Client: The target is a carrier domain-containing protein from an unclassified Streptomyces: MTAAVRTTLDTVRTLIKGSLEHPALLDRLGDEEDFARAGIGSGELIRIALSLEDELGRPLQDEELLGLTSVRAVASLIGAEAN

My starting nanobody, numbered sequentially along its chain, is: QVQLQESGGGLVQAGGSLRLSCAASGRTSSISATGWFRQAPGKEREFVAAISKYGVQIKYVDSVKGRFTISRDNSKNTVYLEMNSLKPEDTAVYYCGAILPGRPDRDFRTGYAYWGQGTQVTVSS

Structure prediction before any mutation:
Amino acid sequence: MTAAVRTTLDTVRTLIKGSLEHPALLDRLGDEEDFARAGIGSGELIRIALSLEDELGRPLQDEELLGLTSVRAVASLIGAEAN
Amino acid sequence: QVQLQESGGGLVQAGGSLRLSCAASGRTSSISATGWFRQAPGKEREFVAAISKYGVQIKYVDSVKGRFTISRDNSKNTVYLEMNSLKPEDTAVYYCGAILPGRPDRDFRTGYAYWGQGTQVTVSS
């Protein structure tokens, strides 16, 4: 894992924590684990999406919204946009 | 309910460096992006640089790319503009501004809700 990939994953975790009712839940969540199976509810997922839209400066496409399923999935979205 | 305070301006010779600071207070968790603008006498205010809350988006005007670096320190609620290789053309009052959530700007050039008072940067030849 490169330093750039680790930094992106850390950034994603920080962003997601700001959107969770119980941020400590993320400390037990692996990079590949499904948000819904980890107990992240639909309201929290909406807040994550809104935070991402604010961060990216644009709306998310439907495919991107459906793909917000794990820390790594969000990191992949952010990594593609940052370039 | 956000206050912004610029600092770090001054007089510097061409080729020199300055670091500007934009300290935020109040409801700082609601800031979604911070930008720097500058205005020289007789000119319109122009965009210089912006950084999103988590640093995923960093934008510069072409004239400062490679010379200026925007960064943030979340522990201090402060955004910095490191200005290197300064030119007389960089002389201006520099302002920082903040964008609030729900007002995304594709290039972070508009939609600023709060502004600081400005700090003068003067670059002599």

Consultant: Every structure and binding outcome here comes from computation rather than measurement.

Client: The first trial is V56I+P101S. In CDR2, V56 packs against target E55 and I78; in CDR3, P101 grazes target D54. Does the pair affect binding at all?

Consultant: Yes, it strengthens predicted binding and becomes the incumbent. I56 also reaches target T11, S101 still grazes D54, and binder Q57 stops packing against target L56. Isoleucine may fill the space better, but neither mutation is isolated.

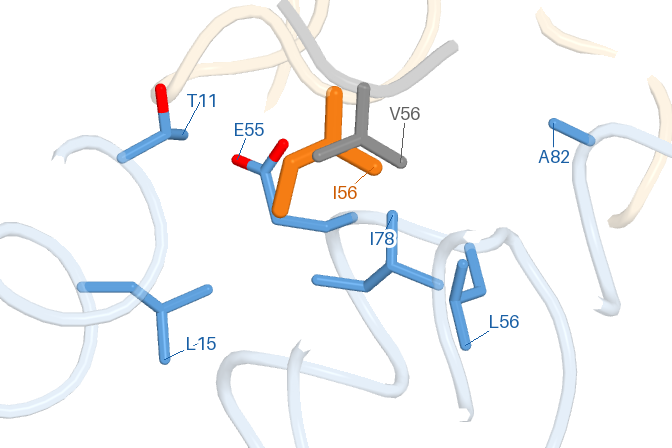
V56I near target T11, E55 and I78, with the old side chain gray, the new orange and the target blue. Only one of the repeated predictions is pictured each time, with dashes for its possible hydrogen bonds; a bond that most other predictions lack is treated as absent in the text.

Client: In CDR2, K53's backbone hydrogen-bonds to target E55, which G55 brushes. How does K53R+G55H compare with the incumbent?

Consultant: It is predicted to bind worse. R53 keeps the backbone bond and H55 hydrogen-bonds to target T11, so the contacts don't explain the loss.

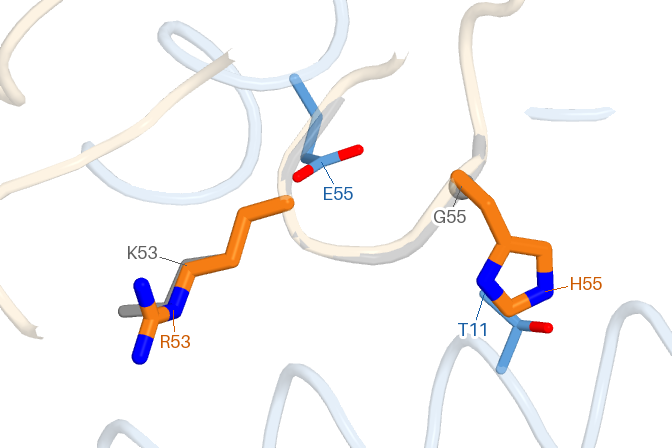
K53R+G55H with target T11 and E55.

Client: Y54 lies against target T14, L15 and E55, its backbone bonding to E55, which G55 skims. Would Y54I+G55I strengthen the grip?

Consultant: No, the predicted grip is far weaker, with no reliable pose. Losing the ring or crowding the glycine position could be responsible.

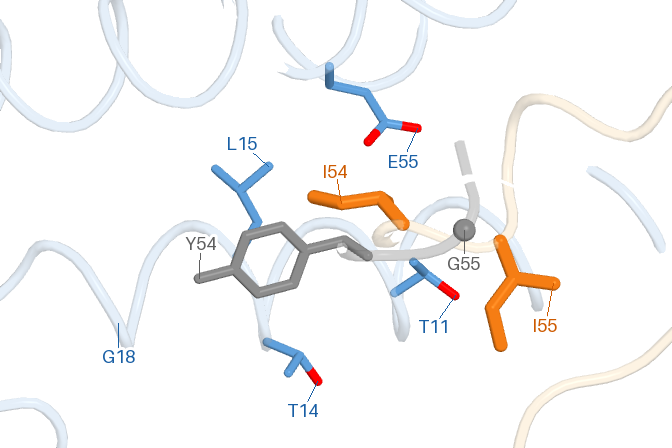
Y54I+G55I with target T14, L15 and E55.

Client: In CDR2, S52 packs against and hydrogen-bonds to target E55, while Q57 grazes target E55, L56 and E81. Does S52N+Q57R make a better binder?

Consultant: No, a far worse one in the predictions. Both new residues bond to target E55's backbone, and R57 packs against E55 and L56. Despite those gains, the larger side chains may fit poorly.

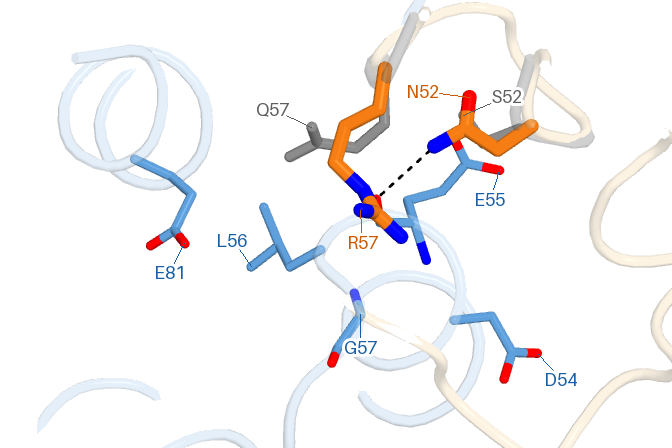
S52N+Q57R with target E55, L56 and E81.

Client: Does Y54W, replacing the tyrosine on target T14, L15 and E55, make a weaker binder?

Consultant: Yes, it is predicted to be weaker. Tryptophan keeps the same contacts, so perhaps its larger ring suits this helical surface less well.

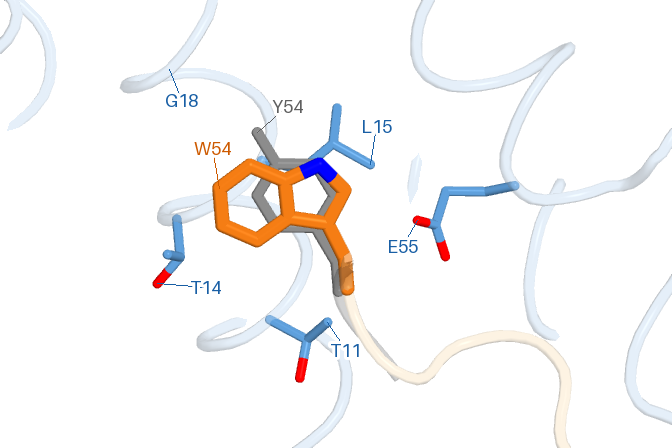
Y54W with target T14, L15 and E55.

Client: In CDR3, R103 brushes target D54 and F108 rests on target L56 and G57. Does R103T+F108L do anything to binding?

Consultant: Yes, it weakens modelled binding. Neither replacement holds a lasting contact. Leucine may lack the reach, though losing arginine near the acidic patch could also matter.

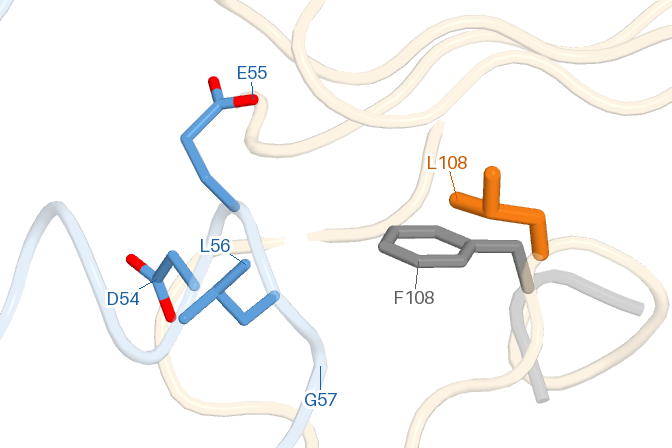
F108L with target L56 and G57.

Client: How does F108W compare, with another ring over target L56 and G57?

Consultant: Predicted binding is comparable, and the incumbent stays. W108 touches only G57, while binder R106 gains packing against target D54, possibly compensating.

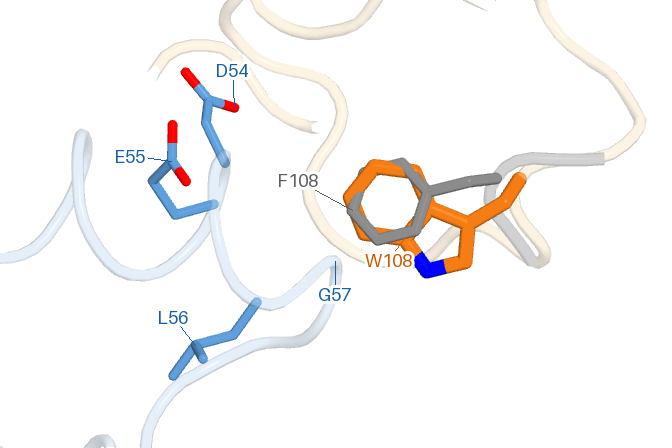
F108W with target L56 and G57.

Client: I56 nestles against target T11, E55 and I78. Would I56R tighten the grip?

Consultant: No, the computed grip is much weaker, and no convincing pose emerges. A long, charged side chain probably suits this partly hydrophobic spot badly.

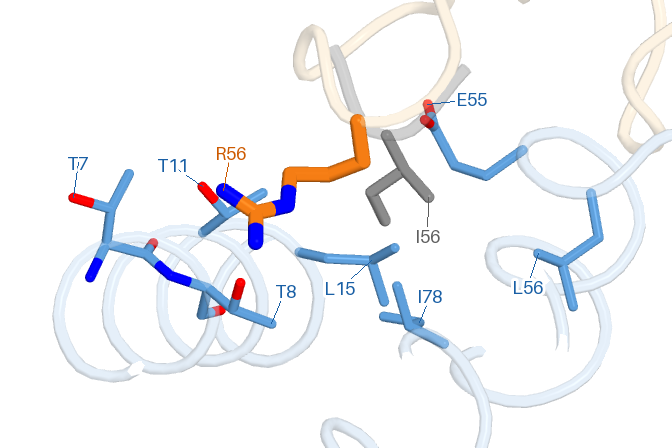
I56R laid onto the earlier design's pose, with target T11, E55 and I78.

Client: Y54 covers target T14, L15 and E55; in CDR3, P104 meets target E53, G57 and R58. Does Y54N+P104Y improve the binder?

Consultant: No, it is predicted to be far worse. Y104 adds a hydrogen bond to target E53 and packing on P59, and S101 bonds to target D54. N54 gains a bond to target E55 but loses T14; the missing ring may outweigh these gains.

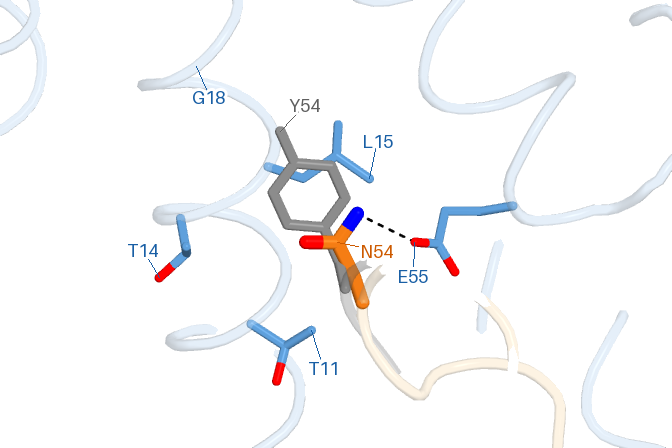
Y54N with target T14, L15 and E55.

Client: In CDR1, S32 packs against target D54; in CDR3, D105 skims target G57 and R58. Is S32G+D105K a weaker binder?

Consultant: Yes, the prediction is weaker. K105 forms a salt bridge with target D54, but G32 hardly reaches that residue. Lost packing or altered loop shape could be the cost.

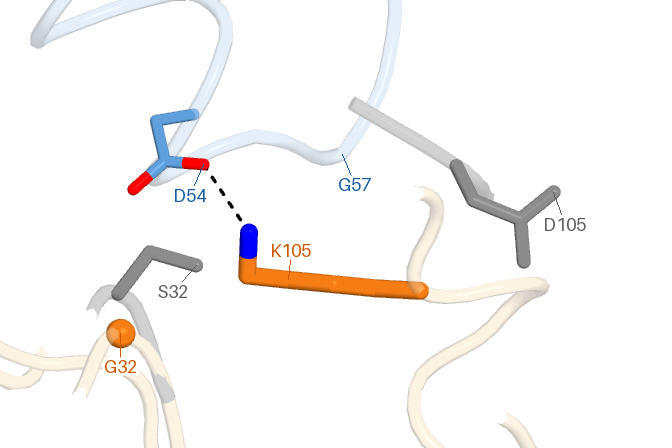
S32G+D105K with target D54 and G57.

Client: I56 touches target T11, E55 and I78, and D105 grazes target G57 and R58. Does I56V+D105N change binding?

Consultant: Not really, it is predicted to be neutral, so the incumbent stands. V56 loses target T11, and N105 just brushes G57. That T11 contact may be dispensable, unless the mutations offset each other.

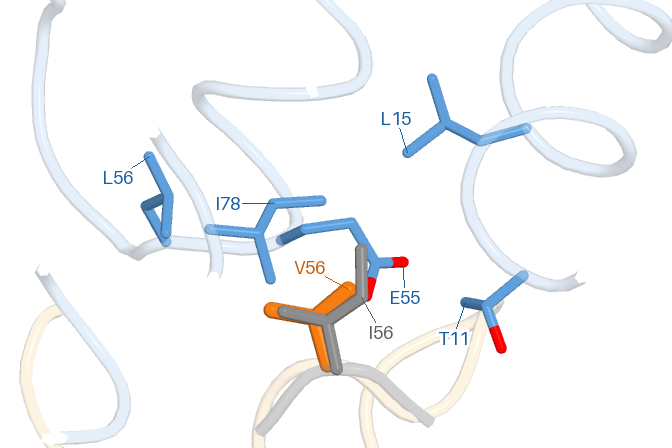
I56V with target T11, E55 and I78.

Client: Q57 only skims target E55, L56 and E81. How does Q57T compare with the incumbent?

Consultant: It is predicted to bind better and takes over. T57 hydrogen-bonds to target E55's backbone. R57 reached that backbone too, so threonine's advantage may be doing so compactly.

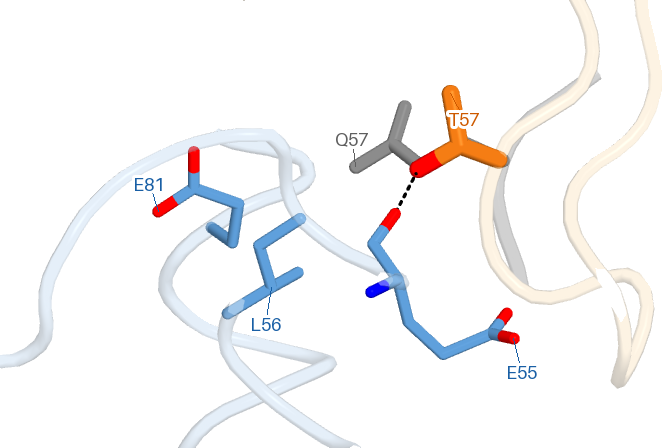
Q57T with target E55, L56 and E81.

Client: In this incumbent, P104 packs against target G57. Would P104H strengthen the grip?

Consultant: Yes, the modelled grip strengthens, making this the incumbent. H104 lies against target E53, G57 and R58, and both it and S101 hydrogen-bond to target D54. A polar ring seems suited to the charged junction of helix and loop.

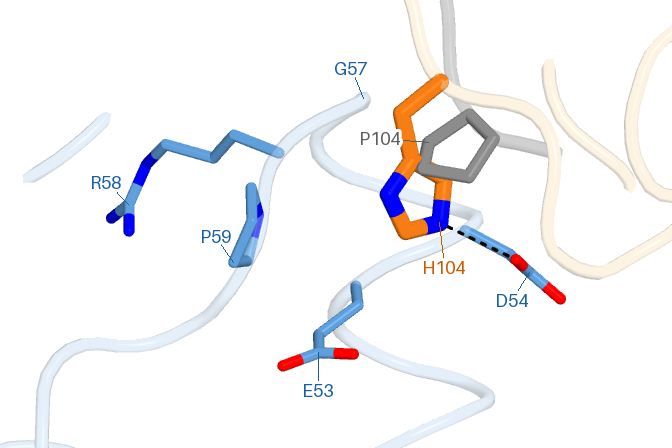
P104H with target E53, D54, G57 and R58.

Client: Does Y54K, replacing the ring over target T14, L15 and E55, make a better binder?

Consultant: No, a much worse one by prediction. K54 keeps target E55 but loses T14 and L15, and H104's bond to target D54 disappears. Positive charge apparently cannot replace the ring's packing.

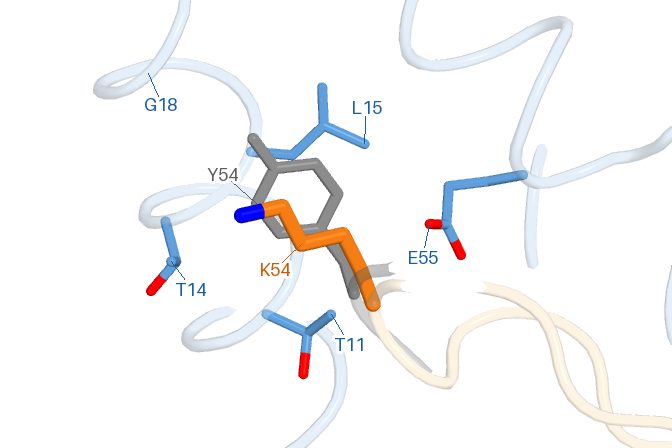
Y54K with target T14, L15 and E55.

Client: D105 only grazes target G57. Does D105G weaken binding?

Consultant: Yes, predicted binding falls. G105 still grazes G57, but S101 and H104 lose their bonds to target D54, and R106 loses its backbone bond to G57. Glycine probably loosens the loop that positions them.

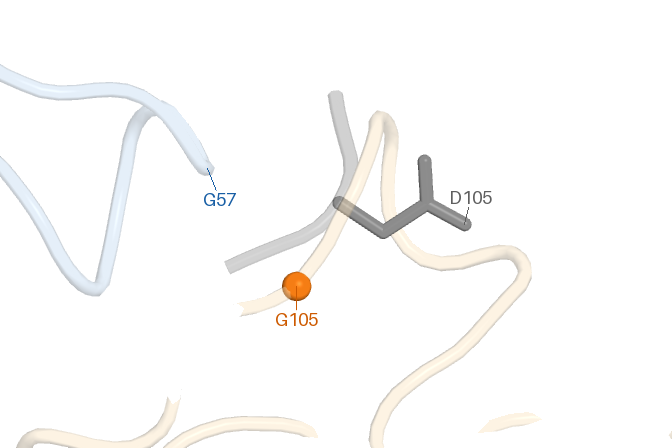
D105G with target G57.

Client: S52 hydrogen-bonds to and packs against target E55. Does S52Y affect binding?

Consultant: Yes, it greatly weakens predicted binding. Y52 packs against target E55 and G57 without the hydrogen bond, and the pose shifts. R106 gains a salt bridge to target E53, but S101 and H104 let go of D54. The ring is likely too bulky.

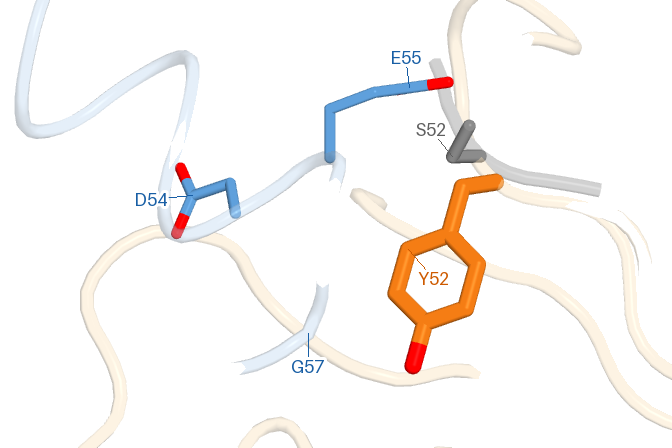
S52Y with target D54, E55 and G57.

Client: S52 holds target E55. R106 bonds backbone to backbone with target G57 and forms a salt bridge with E81, near the like-charged R58. How does S52R+R106K compare?

Consultant: It is predicted to bind far worse. R52 bonds to target D54's backbone instead of E55, and K106 keeps the salt bridge but loses the G57 bond. H104 reaches target P59 but loses its D54 bond, and F108 loses its packing. Crowding at position 52 would fit, though either mutation could contribute.

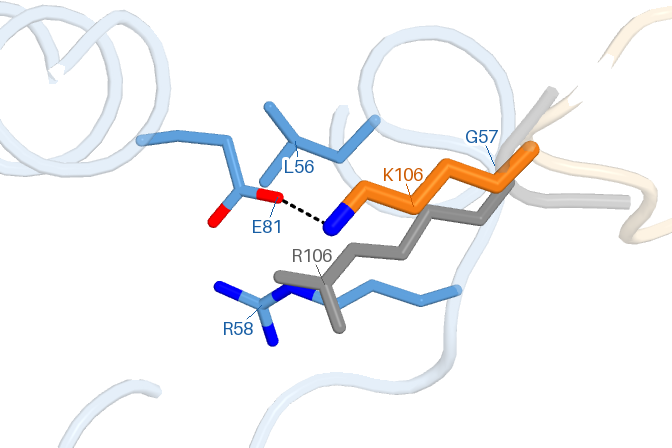
R106K with target G57, R58 and E81.

Client: Which design is best overall?

Consultant: The one carrying V56I+Q57T+P101S+P104H, predicted to bind far better than the start, with a confidently modelled interface: QVQLQESGGGLVQAGGSLRLSCAASGRTSSISATGWFRQAPGKEREFVAAISKYGITIKYVDSVKGRFTISRDNSKNTVYLEMNSLKPEDTAVYYCGAILSGRHDRDFRTGYAYWGQGTQVTVSS

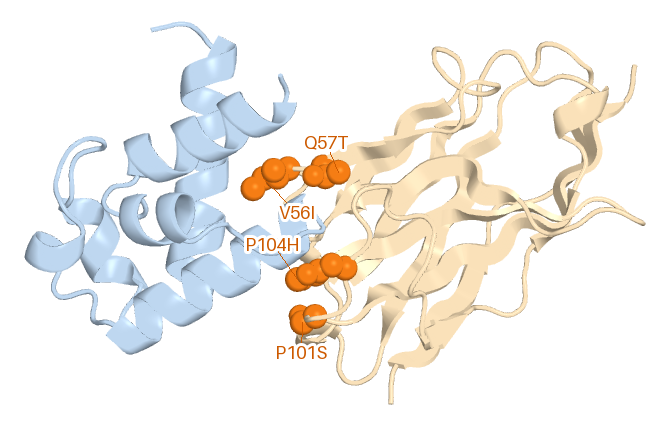
The final complex, target pale blue and binder pale orange, with changed side chains as orange spheres.

Client: What does this target want from a binder?

Consultant: The predictions favor gripping the helix end and loop from target E53 to R58. CDR2 surrounds target E55 with backbone hydrogen bonds, small S52 and compact T57. Tyrosine at binder position 54 covers target T14 and L15, and isoleucine or perhaps valine at 56 meets target I78.

In CDR3, they favor histidine at 104, joining S101 and G102's backbone in bonding to target D54, and an aromatic ring at 108 over target G57. R106 bonds to G57 and pairs with target E81.

They disfavor enlarging S52, replacing Y54, arginine at 56 and glycine at 105. Extra hydrogen bonds or salt bridges alone do not guarantee better predicted binding.